The target is a mobilization protein from Bacteroidales.

Target sequence: MAKKKKIIKKTPTRVHSFRCTDKDWKELKKLAKECGISIGKYLVETGLKHHPRQRLTPEESKALNSLTEARTDLIKVRSKLHDASPEEKQKMFRSATFMKWWIEAVERLIKHWYSIEDNLTSPVLTKVQEDE

Starting binder sequence: DDDDFEDTEDARKDFKKMYKEVRKAKKAYNKADDDDEDSDEVFRKYRRSNGKRLLKLGKRLLKRFKNNRTMRELLQEIIDVLKEILSQ

Backbone model:
């Protein structure tokens, strides 16, 4: 069974240098130690696998704030339900106002997810871009 | 090759389905409210149909976001309310 493998040529290593503050250097050393690797390996791995966050546009910042508001509304709905008697819950669920409130909170959350890809480690609301 | 941490196509499909169900429910409650119709009938239909589909989708999405604490918390809030609605 012959399987074609791409040969990855190992590049000779060289010393590279950069400028940073002593404070940042100490923090980088701490972070690498916590990962159990050298600071050089830490910098290469994080730099190659993690893109710096781009500054948010006003529209992106507004979209993220709307997620916070939708979460707040969901928590308020849950709190009201937690405090309600069985009879009060029946009235609340028969209330178009209450049900629309909850439905709209869910709608806002889902709608903004469409506008925001994973915003934990990637640029928020970034269009696909063909870079070099 | 595959960037495994960014494969969100299944999650996008589930969110699209969930969004459609939410908008159907919103439209039904808006119509009932505008026509002064009995919201009890709309609620019974929501519970048996849209609510069950939303719960199924929410649970599926929760599994897809095991490593995303923010999304897990948001989805759990939705799921908890849906469980309460469906227990009525």
């Amino acid at each position: 069974m012959a399987k074609k493998k791409k040969i990855i040529k190992k590049t000779p290593t060289r010393v590279h240098s950069f400028r940073c503050t002593d404070k940042d250097w100490k923090e980088l050393k701490k972070l690498a130690k916590e990962c159990g690797i050298s600071i050089g390996k830490y910098l290469v791995e994080t730099g190659l696998k993690h893109h710096p966050r781009q500054r948010l546009t006003p529209e992106e910042s507004k979209a993220l704030n709307s997620l916070t508001e939708a979460r707040t509304d969901l928590i308020k709905v849950r709190s009201k339900l937690h405090d309600a008697s069985p009879e009060e819950k029946q009235k609340m669920f028969r209330s178009a106002t209450f049900m629309k409130w909850w439905i709209e909170a869910v709608e806002r959350l889902i709608k903004h997810w469409y506008s925001i890809e994973d915003n934990l480690t990637s640029p928020v609301l970034t269009k696909v871009q063909e870079d070099e | 090759d595959d960037d495994d941490f960014e494969d969100t196509e299944d999650a996008r499909k589930d969110f699209k389905k969930m969004y459609k169900e939410v908008r159907k429910a919103k439209k039904a409650y808006n119509k009932a409210d505008d026509d002064d119709e009995d919201s009890d009938e709309v609620f019974r239909k929501y519970r048996r149909s849209n609510g069950k589909r939303l719960l199924k989708l929410g649970k599926r999405l929760l599994k897809r976001f095991k490593n995303n604490r923010t999304m897990r918390e948001l989805l759990q809030e939705i799921i908890d309310v849906l469980k309460e609605i469906l227990s009525q």

All structures and changes in binding described here are computed by a predictive model rather than measured.

## Lys26Met

The starting design serves as the first template. Lys26, in its first helix, rests against target Ile103 and Glu104 and forms a salt bridge with Glu107. In silico, Lys26Met should leave affinity for the target about the same. Methionine gives up the salt bridge but lies against target Lys100, Ile103 and Glu104, so nonpolar contact may compensate for the lost charge. The template is unchanged.

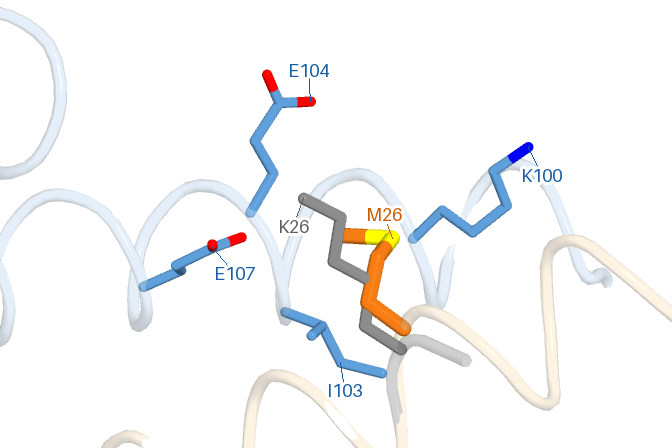
Lys26Met beside target Lys100, Ile103, Glu104 and Glu107, with the old side chain gray, the new one orange and target residues blue. The close-ups each come from a single predicted structure, whose polar contacts are dashed; the discussion ignores those that don't recur across predictions.

## Tyr29Lys and Glu84Arg

The binder is altered by Tyr29Lys in helix 1 and Glu84Arg in helix 3. Tyr29 covers target Ala96, Met99, Lys100 and Ile103, while Glu84 touches target Leu81 and Phe93 and pairs with Lys89. The predicted grip is loosened severely, and the variant is discarded. The model cannot place this binder reliably, so its contacts are unknown. Both substitutions would put positive charge near a target lysine, but their effects cannot be separated.

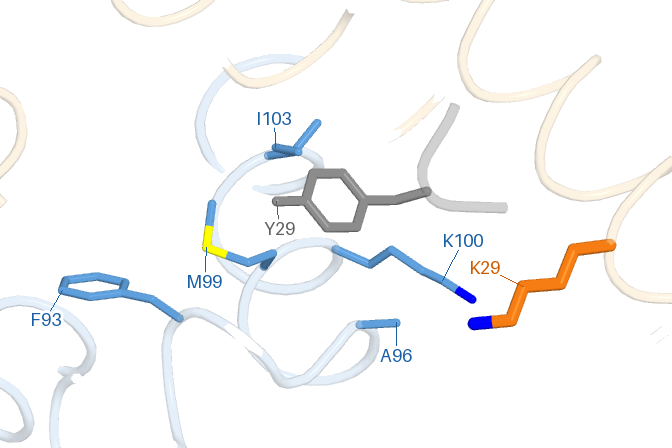
Tyr29Lys, laid onto the template's pose, near target Ala96, Met99, Lys100 and Ile103.

## Phe43Met

Phe43, in binder helix 2, leans on target Phe93. The Phe43Met change is not predicted to alter affinity appreciably, and the template stands. Methionine makes no lasting contact, and binder Tyr46 leaves target Met99 and Trp102, although binder Arg47 gains a hydrogen bond to the Phe93 backbone. The aromatic pairing appears dispensable.

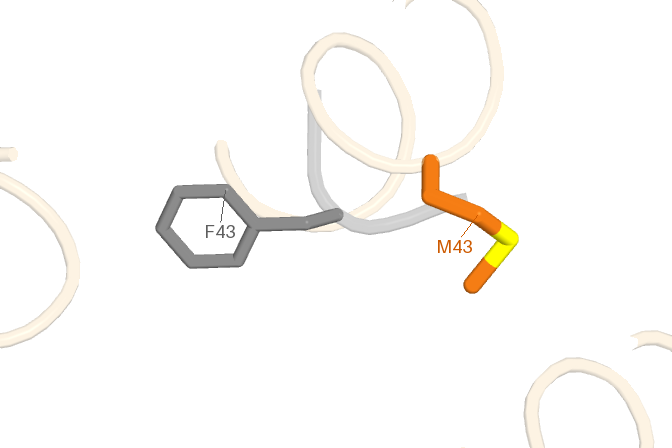
Close-up of Phe43Met, with no target residue near enough to be drawn.

## Val22His and Asn68Leu

Binder Val22, in helix 1, touches target Glu107, whereas the loop residue Asn68 has no regular partner. For the Val22His and Asn68Leu variant, predicted binding persists essentially unchanged. In a shifted pose, His22 hydrogen-bonds to Glu107 and reaches target Ile103, and Leu68 meets target Leu56 and Glu60. Losses elsewhere, including the hydrogen bond from binder Asn30 to target Lys100, may offset these gains. Neither substitution is kept.

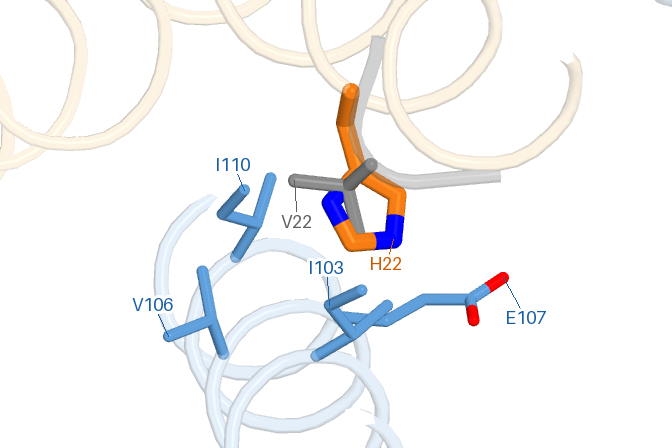
Val22His near target Ile103, Val106, Glu107 and Ile110.

## Val81Ala

Val81, in binder helix 3, sits among target Val77, Arg78, Leu81 and Trp102. Incorporating Val81Ala is expected to reduce affinity, so valine stays. Alanine reaches only Trp102. Removing two methyl groups probably leaves this largely hydrophobic recess underfilled.

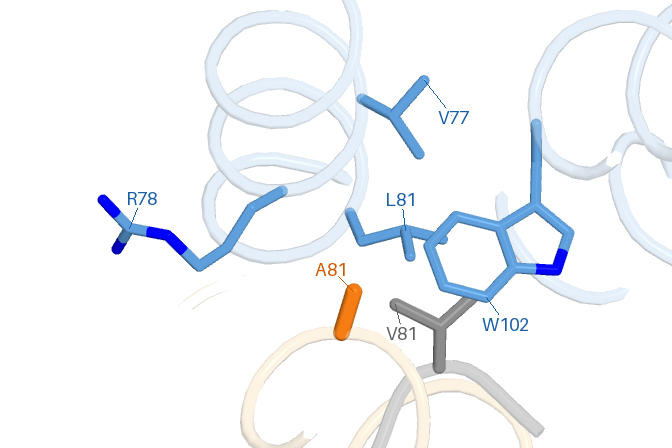
Val81Ala among target Val77, Arg78, Leu81 and Trp102.

## Tyr29Met

If we introduce Tyr29Met, replacing the binder ring that spans target Ala96, Met99, Lys100 and Ile103, the model predicts steady binding. The pose shifts, and methionine keeps only Met99 and Ile103. A flexible hydrophobic side chain seems an adequate replacement but offers no advantage, and the template retains tyrosine.

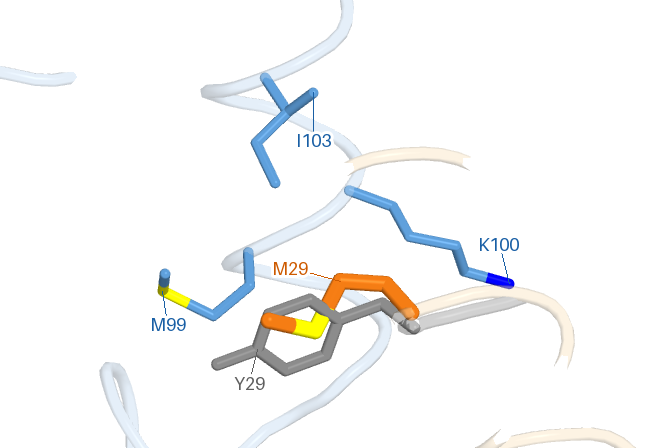
Tyr29Met beside target Met99, Lys100 and Ile103.

## Leu82Phe

Leu82, in binder helix 3, contacts target Trp102. In silico, Leu82Phe should lower affinity, and it is not adopted. Phenylalanine still touches Trp102, but binder Tyr46 no longer does. The larger, rigid ring may crowd the side chains around the tryptophan.

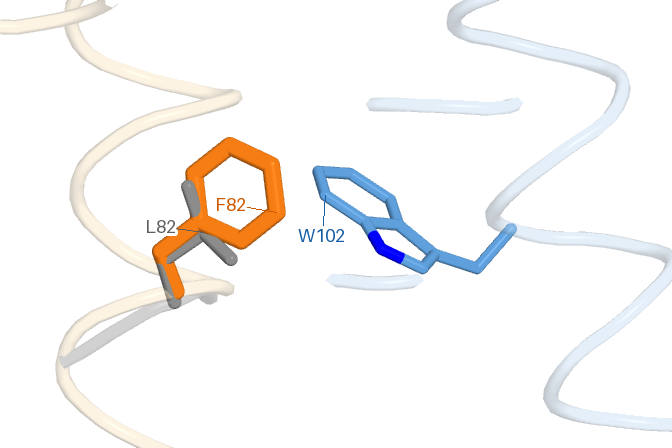
Leu82Phe next to target Trp102.

## Tyr29Ile

The binder is altered by Tyr29Ile, which puts a branched side chain where tyrosine meets target Ala96, Met99, Lys100 and Ile103. Its modelled grip is kept much as it was, as is the template. Like methionine, isoleucine holds only Met99 and Ile103, suggesting that nonpolar contact with this pair suffices without a ring or hydroxyl.

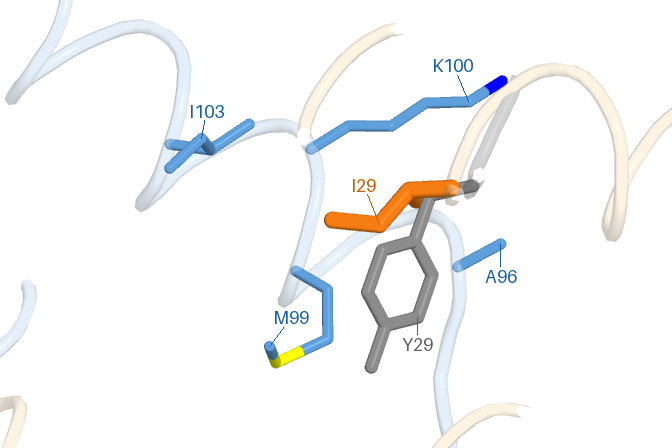
Tyr29Ile beside target Ala96, Met99, Lys100 and Ile103.

## Phe65Tyr

Phe65 lies in a binder loop against target Trp113. The Phe65Tyr change makes little difference to computed affinity and is not carried forward. Tyrosine preserves the Trp113 contact, and its hydroxyl finds no target partner, so the shared ring probably does the same job in both.

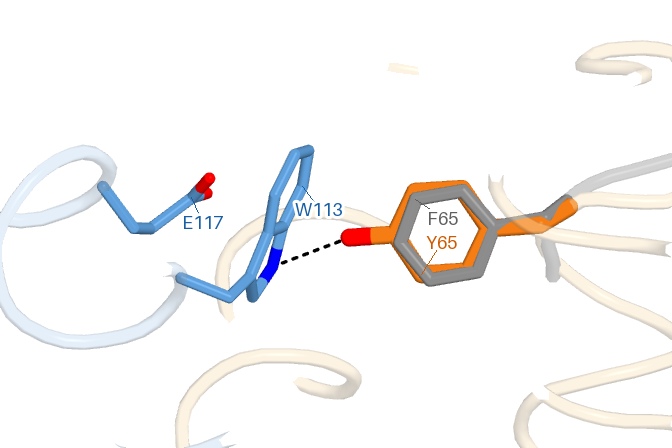
Phe65Tyr near target Trp113 and Glu117.

## Glu6Gln

Glu6, in the binder's N-terminal loop, has no persistent contact with the target. For the Glu6Gln variant, predicted binding remains about the same. Glutamine is equally unengaged, so the charge here seems unimportant. A few distant contacts lapse without evident cost, and the template is retained.

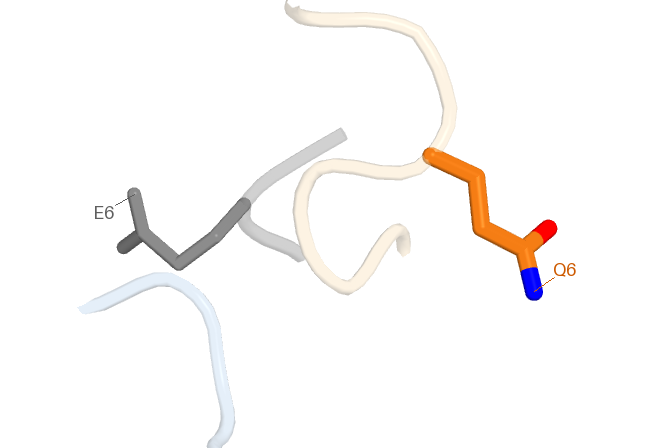
Close-up of Glu6Gln, with no target residue within drawing range.

## Glu77Gln and Ile85Val

Both positions lie in binder helix 3. Glu77 touches target Leu74 and Ile75 and forms a salt bridge with Arg78, while Ile85 contacts target Phe93 and Trp102. Incorporating Glu77Gln and Ile85Val is predicted to reduce affinity, and the pair is rejected. Gln77 exchanges the salt bridge for a hydrogen bond and loses Leu74, and the shorter Val85 no longer reaches Trp102. Weaker electrostatics, poorer packing or both could be responsible.

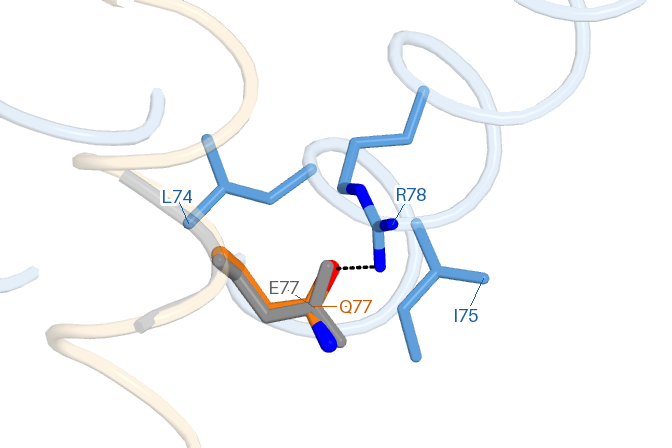
Glu77Gln near target Leu74, Ile75 and Arg78.

## Tyr46His

Tyr46, in binder helix 2, rests on target Met99 and Trp102. If we introduce Tyr46His, what we expect is steady binding. The pose shifts, and the smaller, more polar histidine makes no consistent target contact. As with Phe43Met, packing from helix 2 appears to contribute little. The template keeps Tyr46.

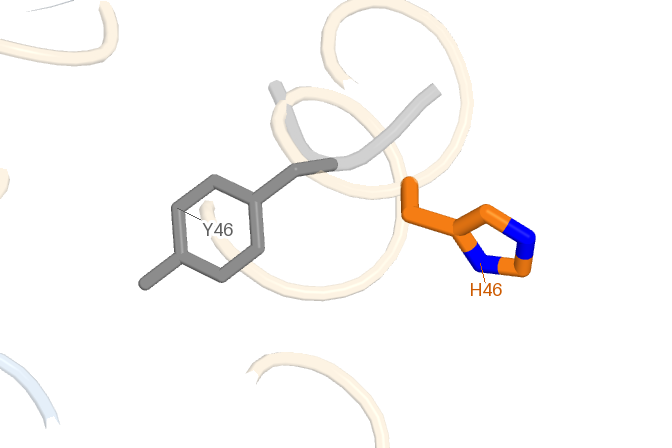
Close-up of Tyr46His, with no target residue close enough to show.

## Lys16Pro

Lys16, in binder helix 1, lies against target Tyr114 and hydrogen-bonds to it through the backbone. In silico, Lys16Pro should lower affinity, so lysine is retained. Proline loses both interactions and the pose moves, breaking the salt bridge between binder Asp40 and target Arg94. Because proline lacks an amide hydrogen and bends helices, the cause may be a distorted helix as much as the lost contacts.

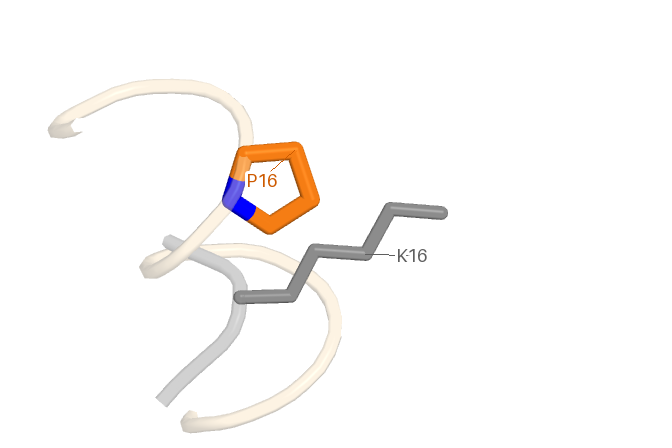
Close-up of Lys16Pro, with no target residue near enough to appear.

## Lys26Arg and Tyr29Met

The binder is altered by Lys26Arg and Tyr29Met, a turn apart in helix 1. Lys26 contacts target Ile103, Glu104 and Glu107, and Tyr29 contacts target Ala96, Met99, Lys100 and Ile103. The predicted grip stays much the same, and the template is not replaced. Arg26 keeps only Glu107, with the salt bridge intact, while Met29 keeps every partner except Ala96. Preserving charge at one position and hydrophobicity at the other probably explains the tolerance.

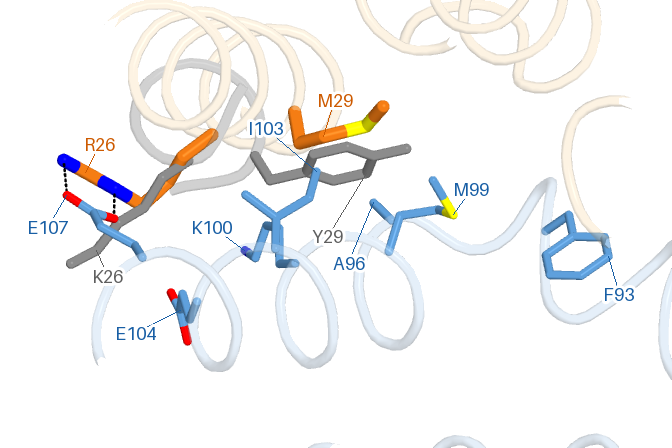
Lys26Arg and Tyr29Met along target Ala96, Met99, Lys100, Ile103, Glu104 and Glu107.

## Tyr19Val and Leu82Phe

Tyr19, in binder helix 1, spreads across target Glu107, Ile110, Lys111 and Tyr114, and binder Leu82 touches target Trp102. Together, the Tyr19Val and Leu82Phe changes decrease predicted affinity, and neither is kept. Val19 reaches only Ile110, Phe82 remains on Trp102, and binder Arg23 comes close to the like charge of target Lys111. Losing the broad tyrosine contact may hurt, but Leu82Phe is unfavorable alone and could account for the decline.

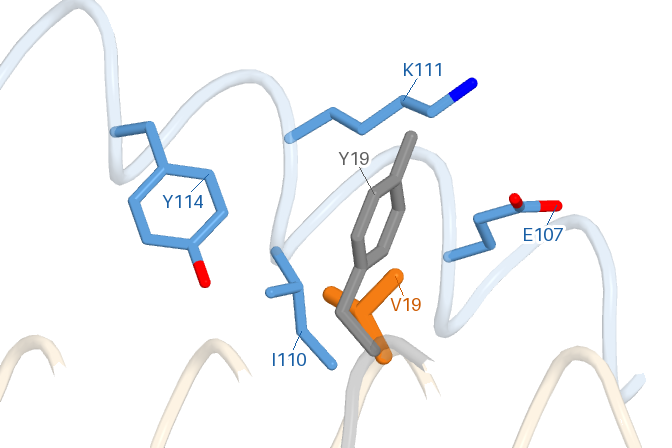
Tyr19Val near target Glu107, Ile110, Lys111 and Tyr114.

## Thr70Glu

Thr70, early in binder helix 3, makes no stable contact with the target. For the Thr70Glu variant, predicted binding improves, and it becomes the new template. Glutamate has no steady partner either, so direct contacts do not explain the gain. Nearby, binder Leu74, Leu75 and Ile78 settle against target Trp113 as binder Phe65 leaves it. One possibility is that a negative charge stabilizes the N-terminal end of the helix and adjusts its seating.

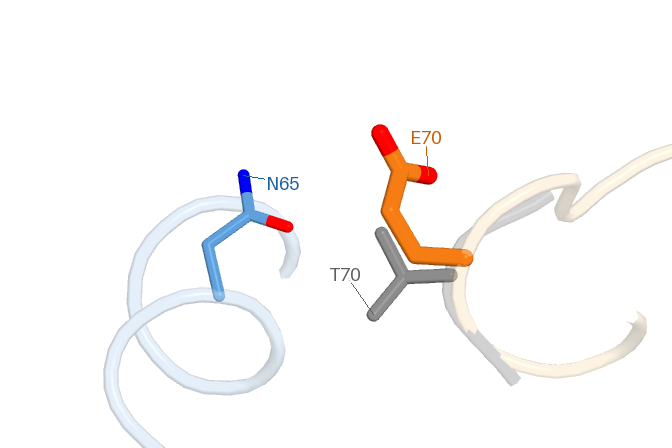
Thr70Glu near target Asn65.

## Glu77Arg and Glu84Leu

In the Thr70Glu template, binder Glu77 touches target Leu74 and pairs with Arg78, while binder Glu84 touches target Phe93 and pairs with Lys89. Incorporating Glu77Arg and Glu84Leu is expected to reduce affinity, so both glutamates stay. Arg77 contacts only target Ile75, and Leu84 only target Leu81. The loss of both salt bridges on a basic surface is a plausible cause, although the share of each is unknown.

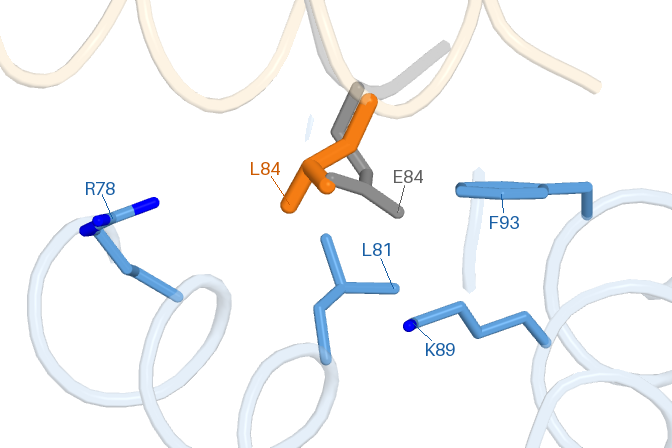
Glu84Leu near target Arg78, Leu81, Lys89 and Phe93.

## Asp40Glu and Leu74Ala

Asp40, in binder helix 2, forms a salt bridge with target Arg94, and Leu74, in binder helix 3, contacts target Arg71, Leu109 and Trp113. If we introduce Asp40Glu and Leu74Ala, the prediction is tighter binding, and both enter the template. Glu40 preserves the salt bridge, and Ala74 keeps Arg71 and Leu109. Binder positions 74, 75 and 78 lose Trp113, but binder Met71 gains target Leu67 and binder Glu77 gains a salt bridge with Arg71. Alanine may let helix 3 sit closer, or the longer glutamate may suit Arg94 better, but neither substitution is tested alone.

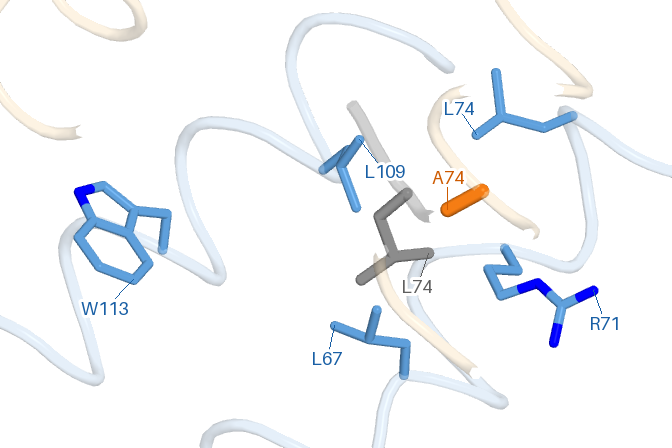
Leu74Ala among target Leu67, Arg71, Leu74, Leu109 and Trp113.

## The resulting design

The best design carries Asp40Glu, Thr70Glu and Leu74Ala and is predicted to bind far better than the starting design.

Final binder sequence: DDDDFEDTEDARKDFKKMYKEVRKAKKAYNKADDDDEDSEEVFRKYRRSNGKRLLKLGKRLLKRFKNNREMREALQEIIDVLKEILSQ

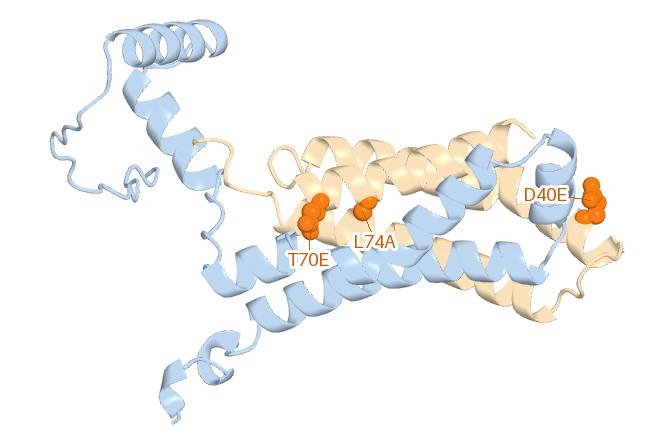
The final complex, with the target pale blue, the binder pale orange and the substituted side chains as orange spheres.

In this confidently modelled complex, binder helices 1 and 3 carry most of the interface. Along helix 1, the predictions favor a continuous, largely hydrophobic face, with Phe15, Met18, Tyr19, Val22 and Tyr29 covering target Met99, Ile103, Val106, Ile110, Trp113 and Tyr114. Position 29 accepts tyrosine, methionine or isoleucine. Binder Arg12 and Lys26 pair with target Glu117 and Glu107, though methionine also serves at position 26.

Along helix 3, the predictions favor aliphatic side chains of closely matched size. Binder Ile78, Val81, Leu82 and Ile85 surround target Trp102, and alanine suffices at position 74, at least alongside Glu40. Acidic residues border this core: binder Glu73, Glu77, Asp80 and Glu84 face target Arg71, Arg78 and Lys89, while Glu40 reaches from helix 2 to Arg94. Glutamate is also preferred at position 70, where it now touches target Asn65 and Leu67. Binder positions 6, 43, 46 and 65 tolerate the substitutions tried.

The predictions disfavor shrinking binder Val81, enlarging Leu82 to phenylalanine and placing proline at position 16. They also argue against replacing Glu77 or Glu84, although that evidence comes only from paired substitutions.